# A nanobody against a head decoration protein: greasy patches and exposed backbone

How does a protein grip a surface that is partly grease and partly bare backbone? That was the problem posed by this site on the head decoration protein from Zooshikellaceae. Its loops and strands offered isoleucines, prolines and tyrosines to cover, interspersed with polar groups that would need new partners once water was displaced.

The target sequence was: MIADSQHHSIAAQPIIITGNQPITTVTVTIAKGQKLKPYSVLGRDNKGQYRLSDKNANDGSEVPDCVLPYAMDTTSKETTAGVYTSICLNPAILQLGPGHTTDTVFQPLRERGILLQAPSIF

The starting nanobody was: EVQLVESGGGLVQTGGSLRLSCTASGSISGFIEMGWYRQVPGTQYELVAGIFFGGFIGYEDSVKGRFTISRDNAKNTLYLQMNSLKPEDTGMYYCAGILLKSASDSWGQGTQVTVSS

Here is the predicted structure of the unmutated complex.
């Protein structure tokens, strides 16, 4: 597992929504063999199935595409799930796959309607 | 907006049960997701259980089989039934949700759960 920089020490309750972006969702198929945490950033593979976006993948899923808001375990079989396709999120809550950082997922997600904004300091 | 108020926390011995309630000041049908977060001392907030669009329910791995989330739209209330409690479950539990129409999160004030060994 590649270490991530998403580990934040925050004393106050988390902020999830950080801007006024319309919220849209779709249903997708999650590939077999995934153990996903809430707010995992997913990519779509060349079979049209979704998995944790790994920057080192070469099947298309290396490109961030959507966000899964709940935990899911597809170890035994592929499963359908609802995902956000448009929303404005605090980047601190995201679960990023190997090789990805807030910087690497920012532009691909923005192009799809998922905006990342840090909360206002006040 | 919709205010959320938690209740049902308290002190309980290991192996015991608690039922948390989260009552909304208005209809909960406008939430695209609602769930329970907890902050265990010395850790970040984590989503313990949630009910999401399409009726999907998700649980954090350490609580699967022990905790059950449910909601009653007629009473505008979200519940968390917590069984087989462990000291590791100690923390402040928050009800939170995302309102679809306003694209904003709503958070309660929290209810303390303390599990003694």
């Amino acid at each position: 597992m590649i270490a991530d920089s998403q580990h934040h020490s925050i004393a106050a309750q988390p902020i999830i929504i950080t801007g006024n972006q319309p919220i849209t969702t779709v249903t997708v198929t999650i590939a077999k063999g995934q153990k996903l945490k809430p707010y995992s950033v997913l990519g779509r593979d060349n079979k049209g199935q979704y998995r944790l976006s790994d920057k080192n993948a070469n099947d298309g899923s290396e490109v961030p595409d959507c966000v899964l808001p709940y935990a899911m375990d597809t170890t035994s079989k592929e499963t359908t799930a609802g995902v956000y396709t448009s929303i404005c999120l605090n980047p601190a809550i995201l679960q990023l796959g190997p090789g990805h950082t807030t910087d690497t997922v920012f532009q691909p997600l923005r192009e799809r309607g998922i905006l990342l904004q840090a909360p206002s300091i006040f | 907006e919709v205010q959320l108020v938690e209740s049902g926390g308290g002190l309980v011995q290991t192996g015991g049960s608690l039922r948390l309630s989260c009552t909304a000041s208005g209809s909960i049908s406008g939430f695209i997701e609602m769930g329970w977060y907890r902050q265990v001392p010395g850790t970040q907030y984590e989503l313990v259980a949630g009910i999401f669009f399409g009726g999907f329910i998700g649980y954090e791995d350490s609580v699967k089989g022990r905790f059950t989330i449910s909601r009653d739209n007629a009473k505008n209330t979200l519940y968390l039934q917590m069984n087989s409690l462990k000291p590791e479950d100690t923390g402040m539990y928050y009800c939170a949700g995302i309102l679809l129409k306003s694209a904003s999160d709503s958070w309660g004030q929290g209810t303390q759960v303390t599990v003694s060994s």

Every structure and outcome here was predicted, and experiments might tell a different story. A script chose the mutations, each time altering the current lead, the best binder so far. Residues are numbered sequentially along each chain, not by an antibody convention.

## CDR3 and the target's isoleucines

Let's begin with alanine 103 to tyrosine and aspartate 105 to valine, both in CDR3. Ala103 had rested on target Ile23, while Asp105 lay against target Ile16 and Ile17 and hydrogen-bonded to their backbone. Against the current lead, this pair likely lost on binding, and heavily. No reliable pose emerged. Tyrosine may have been too bulky, and valine's side chain cannot form hydrogen bonds.

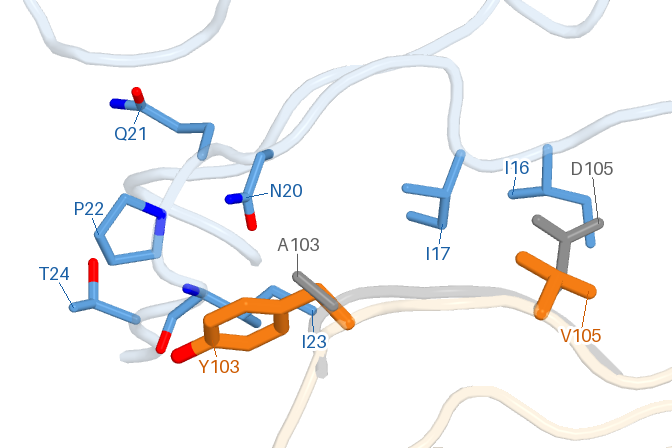
Alanine 103 to tyrosine and aspartate 105 to valine, overlaid on the earlier pose near target Ile16, Ile17 and Ile23, with old side chains gray, new ones orange and target residues blue. In every panel, a dashed line is a polar contact in that particular model; the description keeps to bonds found in a majority of the models.

Next came glycine 58 to leucine in CDR2 and leucine 100 to methionine in CDR3. Gly58 had no stable target contact, and Leu100 leaned on target Ile23. Predicted binding was sharply diminished, and the complex could not be modelled with confidence. Methionine is a mild replacement, so I would suspect crowding at 58, although the pair left that unresolved.

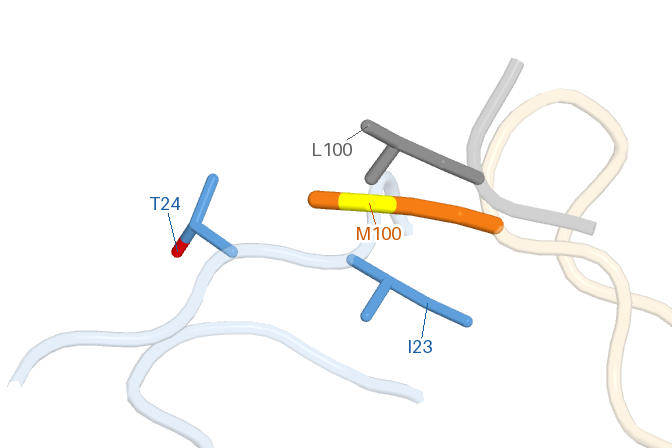
Leucine 100 to methionine, beside target Ile23 and Thr24.

## CDR1, CDR2 and the surface around target Tyr84

Now consider phenylalanine 53 to leucine with leucine 99 to histidine. Phe53, in CDR2, had filled a patch formed by target Thr25, Pro69, Gly82, Val83 and Tyr84, whereas Leu99, in CDR3, only grazed target Ile23. With these mutations, binding would probably be badly compromised. Leu53 kept only Thr25, His99 found no steady partner, and binder Trp107 lost its hydrogen bond to the backbone of target Pro14. Perhaps the smaller side chain at 53 let the binder settle differently.

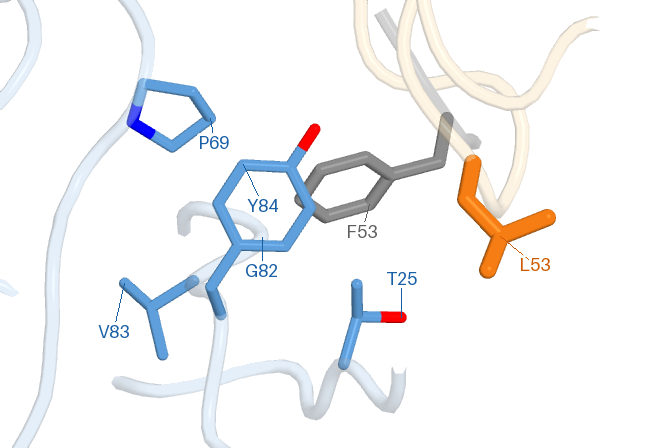
Phenylalanine 53 to leucine, among target Thr25, Pro69, Gly82, Val83 and Tyr84.

Another mutant combined isoleucine 32 to arginine with alanine 103 to valine. Ile32, in CDR1, had brushed target Ile23, Thr25 and Tyr84, and Ala103 also met Ile23. The predicted affinity trailed far behind the current lead's, with no dependable pose. A long, charged side chain may have suited this largely nonpolar spot poorly, or branched valine may have strained CDR3.

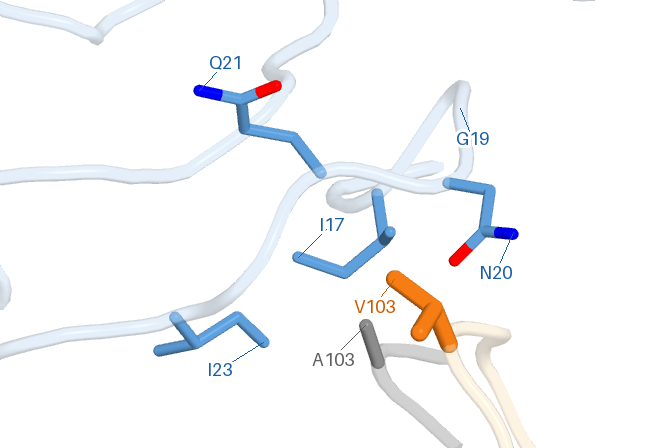
Alanine 103 to valine, near target Ile17, Asn20 and Ile23.

Staying in CDR1, take isoleucine 32 to valine and glutamate 33 to arginine. Beside the lightly engaged Ile32, Glu33 had hydrogen-bonded to target Tyr39 and Tyr84. The binder bearing both mutations was predicted to underperform the current lead severely, and its placement was uncertain. A carboxylate readily accepts hydrogen bonds from tyrosine hydroxyls, while arginine is a larger, oppositely charged donor, making it the likelier culprit.

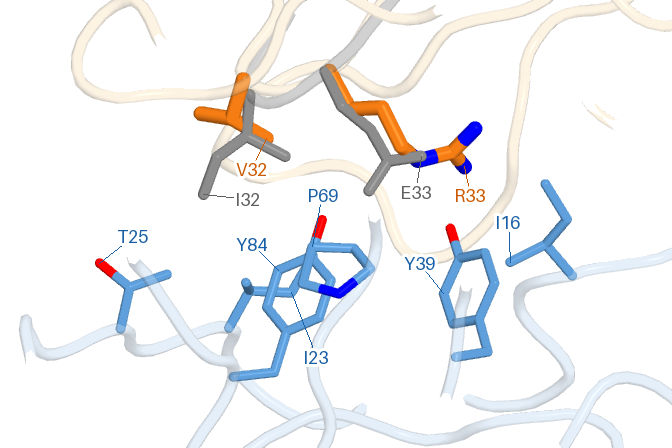
Isoleucine 32 to valine and glutamate 33 to arginine, overlaid on the earlier pose near target Ile23, Tyr39 and Tyr84.

Then came phenylalanine 56 to isoleucine and serine 102 to phenylalanine. Phe56, in CDR2, had covered target Tyr70 and Met72, and Ser102, in CDR3, skimmed target Asn20. This mutant likely tied with the current lead on binding and was not kept. Ile56 retained Tyr70, while Phe102 made no lasting contact. Apparently a nonaromatic hydrophobe could serve at 56.

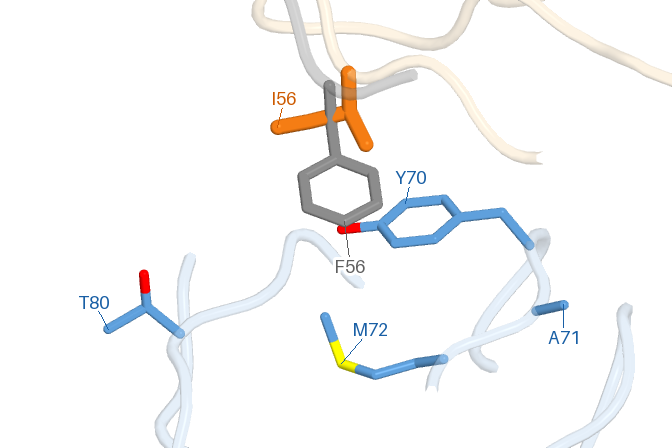
Phenylalanine 56 to isoleucine, near target Tyr70 and Met72.

The following mutant carried phenylalanine 53 to asparagine and glycine 58 to arginine, replacing the ring on the target's Tyr84 patch and a residue without steady contacts. Modelled binding was greatly diminished. Asn53 hydrogen-bonded to target Thr25, and Arg58 reached target Tyr70, but these additions seemed a poor trade for broad nonpolar coverage.

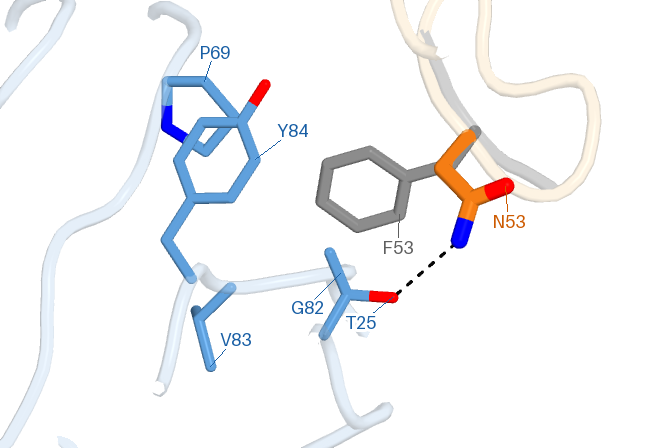
Phenylalanine 53 to asparagine, facing target Thr25, Pro69 and Tyr84.

What about phenylalanine 53 to proline with serine 104 to proline? Phe53 had spanned that same patch, and Ser104, in CDR3, just reached target Ile17. Binding would probably be compromised here. Pro53 held target Thr25 and Tyr84, and Pro104 remained marginal. Binder Phe56 gained target Thr80 and Ala81, but binder Ala103, Asp105 and Trp107 each lost packing. Proline's compact ring presumably replaced only part of the aromatic surface.

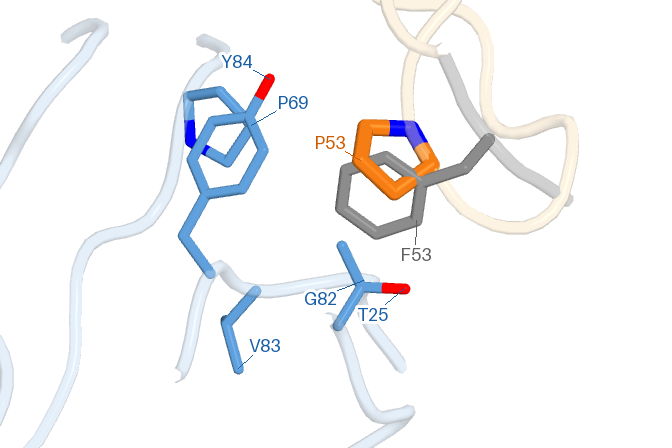
Phenylalanine 53 to proline, facing target Thr25, Pro69 and Tyr84.

Phenylalanine 53 to leucine then returned with alanine 103 to serine, altering the contacts with the target's Tyr84 patch and Ile23, respectively. The expected affinity fell well short of the current lead's. Leu53 again held only target Thr25, and polar Ser103 merely brushed Ile23 and its neighbours. Two leucine mutants losing the same contacts suggested that the ring mattered.

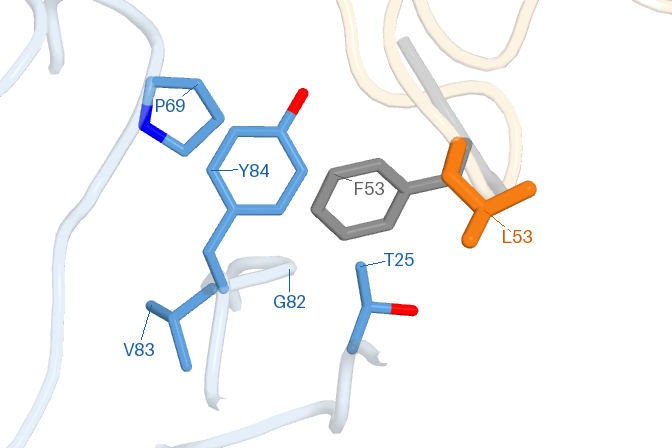
Phenylalanine 53 to leucine, against target Thr25, Gly82 and Tyr84.

A triple mutant followed: glutamate 33 to histidine, phenylalanine 52 to isoleucine and isoleucine 98 to methionine. Glu33 had bonded to target Tyr39 and Tyr84, Phe52 in CDR2 lay on target Pro69 and Tyr70, and Ile98 in CDR3 met target Ile17. This binder was predicted to perform far below the current lead and had no credible pose. With contacts disturbed in all three loops, no single cause could be assigned.

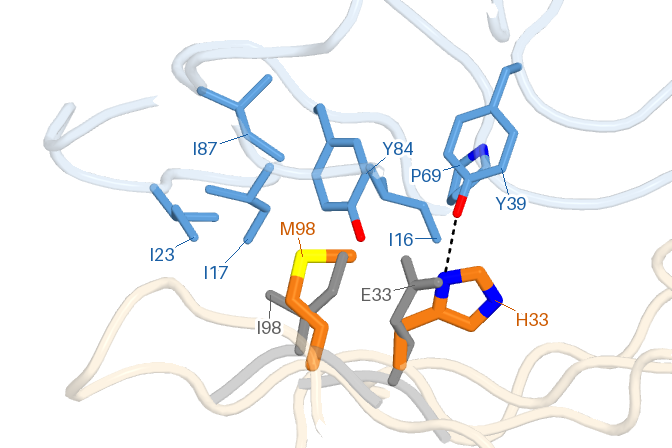
Glutamate 33 to histidine and isoleucine 98 to methionine, near target Ile17, Tyr39 and Tyr84.

Next, isoleucine 32 to valine was paired with phenylalanine 52 to tyrosine. Ile32 had only skirted target Ile23, Thr25 and Tyr84, while Phe52 covered target Pro69 and Tyr70. This pair likely won on binding and became the current lead. Val32 nestled against Ile23 and Tyr84, and Tyr52 kept both partners. Binder Phe56 gained target Ala81 and Gly82, although binder Trp107 lost some contacts. The shorter valine may have allowed closer seating, and its presence here cast further suspicion on the earlier Arg33.

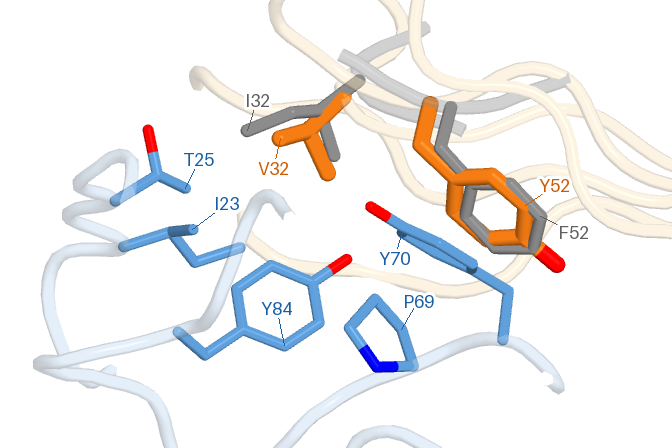
Isoleucine 32 to valine and phenylalanine 52 to tyrosine, near target Ile23, Pro69, Tyr70 and Tyr84.

On that background came phenylalanine 53 to asparagine, isoleucine 57 to tyrosine and glycine 58 to aspartate. Phe53 still occupied its patch, while its two CDR2 neighbours lightly touched target Tyr70, with Gly58 also near target Ala71. Predicted binding dropped steeply. Asp58 settled against Tyr70 and Ala71, but Asn53 and Tyr57 had no steady contacts, and binder Asp61 lost its salt bridge to target Lys35. Vacating the nonpolar patch was a plausible cause.

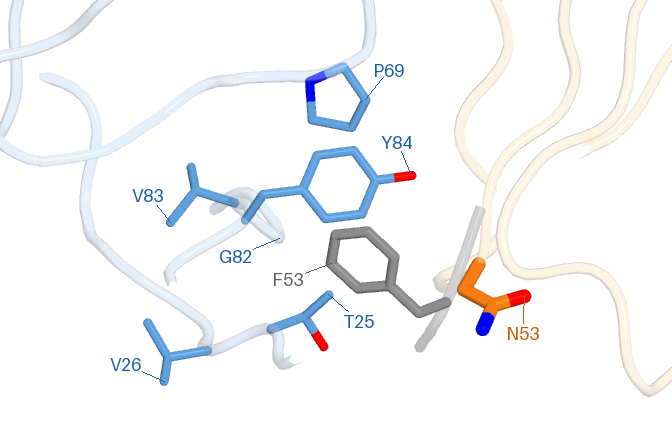
Phenylalanine 53 to asparagine, near target Thr25, Val83 and Tyr84.

## CDR2, CDR3 and the target's loops

Now take tyrosine 52 to leucine, alanine 103 to valine and aspartate 105 to serine. The original residues had engaged, in order, target Pro69 and Tyr70, target Ile23, and target Ile16 and Ile17, backbone included. Binding would probably be severely compromised, and no trustworthy pose was found. Losing the ring, adding a branch or shortening the polar side chain could each have contributed.

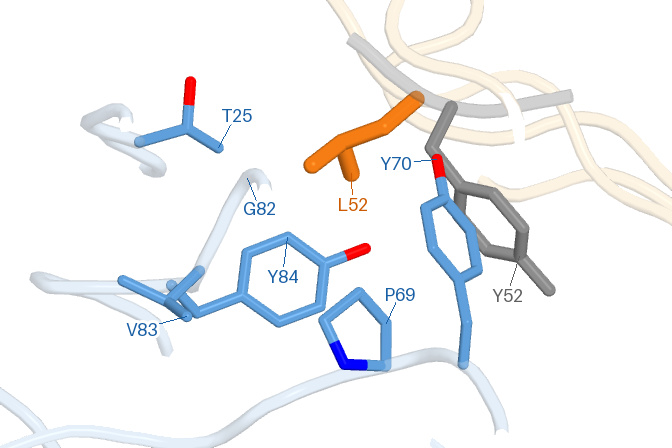
Tyrosine 52 to leucine, near target Pro69 and Tyr70.

Another mutant combined tyrosine 52 to phenylalanine, leucine 100 to alanine and alanine 103 to proline. Tyr52 had lain on target Pro69 and Tyr70, and the other two shared target Ile23. Its predicted affinity exceeded the current lead's, so all three mutations were carried forward. Phe52 kept the same partners, suggesting the hydroxyl was dispensable. Ala100 largely withdrew from Ile23, while Pro103 stayed against it. Proline may have stiffened CDR3 in a useful shape, though the contacts alone did not explain the gain.

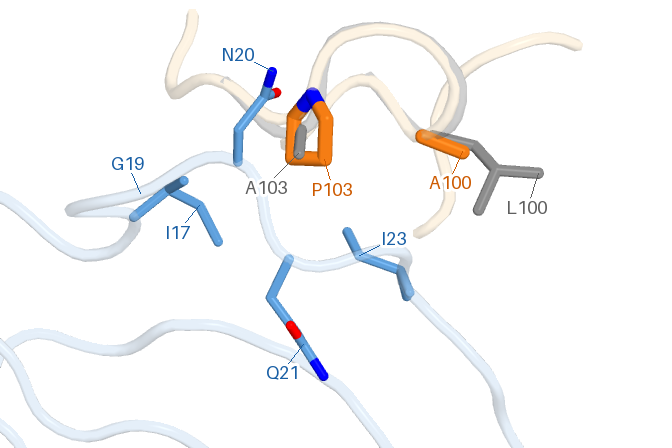
Leucine 100 to alanine and alanine 103 to proline, near target Ile17, Asn20 and Ile23.

Then came glycine 58 to serine and aspartate 105 to glutamine. Gly58 had hardly touched target Tyr70 and Ala71, while Asp105 bonded to the backbone of target Ile16 and Ile17 and rested on Ile16. This binder was predicted to outperform the current lead, and replaced it. Ser58 lay against Tyr70 and hydrogen-bonded to Ala71's backbone. Gln105 bonded to the backbone of target Pro14 and Ile16, plausibly because its amide both donates and accepts. Either mutation could have driven the gain, which came despite losing the salt bridge between binder Asp61 and target Lys35.

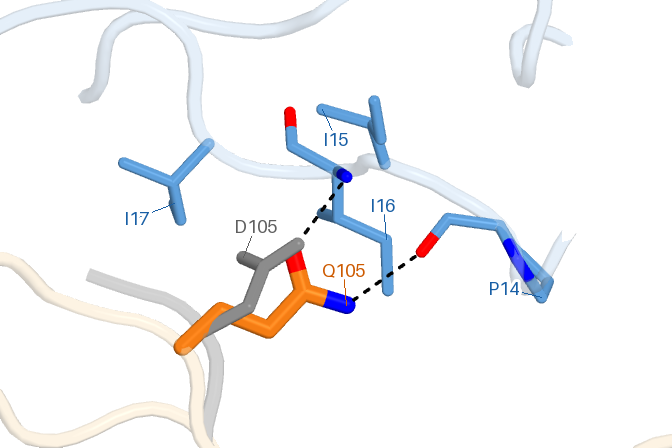
Aspartate 105 to glutamine, alongside target Pro14, Ile15, Ile16 and Ile17.

Phenylalanine 53 to leucine appeared again, with serine 58 to asparagine. Phe53 had covered the target's Tyr84 patch, and Ser58 held target Tyr70 and Ala71. Against the current lead, this pair likely lost on binding. Yet Leu53 now reached the whole patch, and Asn58 kept the backbone bond while adding packing on Ala71. The contacts did not explain the loss, though leucine may have fitted less snugly than a flat ring.

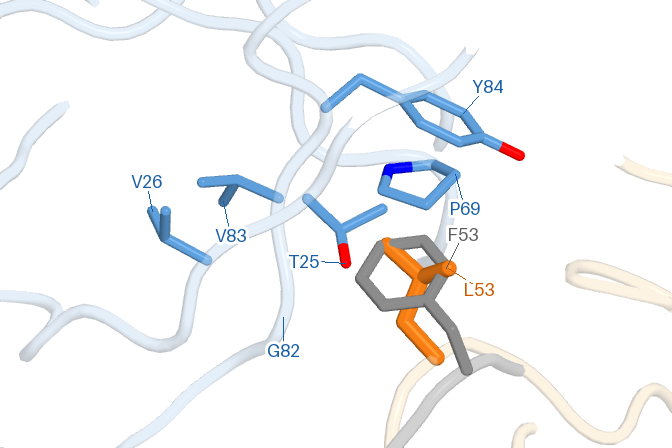
Phenylalanine 53 to leucine, among target Thr25, Pro69, Gly82, Val83 and Tyr84.

Consider also isoleucine 98 to aspartate and glutamine 105 to isoleucine. Ile98 had pressed against target Ile16 and Ile17, and Gln105 bonded to the backbone of target Pro14 and Ile16. Modelled binding was strongly diminished. The pose shifted: Asp98 retained only Ile17, Ile105 touched Pro14 and Ile16 without hydrogen bonds, and framework Tyr45 slipped off target Ala12 and Pro14. Placing charge against grease, and grease against polar backbone, probably mismatched both positions.

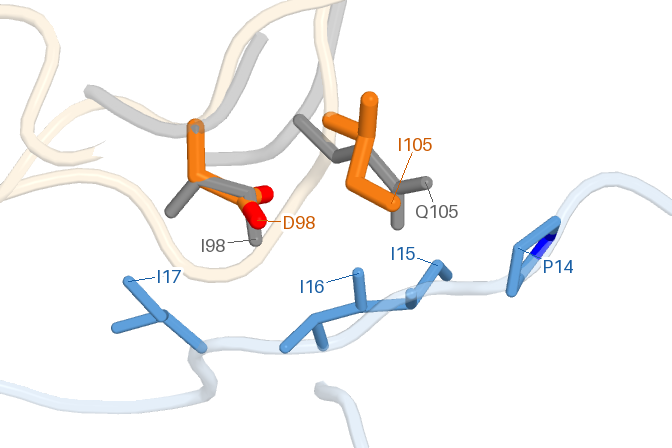
Isoleucine 98 to aspartate and glutamine 105 to isoleucine, with the old binder overlaid on the new pose, beside target Pro14, Ile16 and Ile17.

## The whole interface

The best design overall carried Val32, Ser58, Ala100, Pro103 and Gln105, with position 52 back at phenylalanine. It was predicted to bind far better than the starting nanobody, with a confidently modelled interface.

Its sequence was: EVQLVESGGGLVQTGGSLRLSCTASGSISGFVEMGWYRQVPGTQYELVAGIFFGGFISYEDSVKGRFTISRDNAKNTLYLQMNSLKPEDTGMYYCAGILAKSPSQSWGQGTQVTVSS

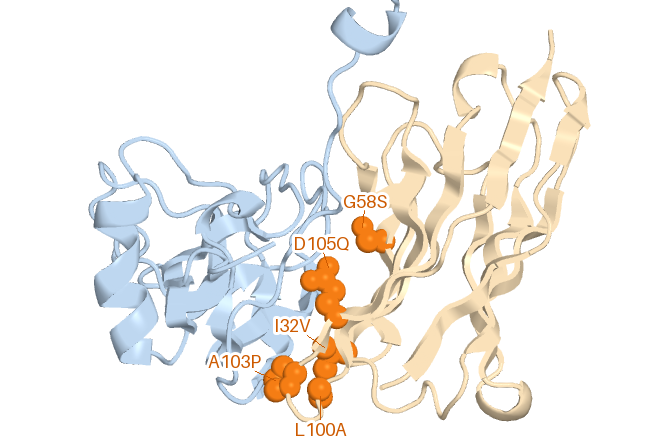
The final complex, with the target pale blue, the binder pale orange and side chains that differ from the start as orange spheres.

So what did this target want? The predictions favored binder Phe53 on the patch around target Tyr84, an aromatic ring at 52 over target Pro69 and Tyr70, and a hydrophobe at 56. They favored compact nonpolar residues, Val32 and Pro103, around target Ile23, and Ile98 against target Ile16 and Ile17. Framework Tyr45 and Trp107 completed the packing around target Gln13 and Pro14.

Polar side chains were favored where they had specific partners: binder Glu33 with target Tyr39 and Tyr84, Ser58 with the backbone of target Ala71, and Gln105 with that of target Pro14 and Ile16. Because mutations always came in groups, the warnings are inferences. Still, the predictions argued against replacing Phe53 or Glu33, putting charge at 32 or 98, using tyrosine or valine at 103, or making 105 purely hydrophobic.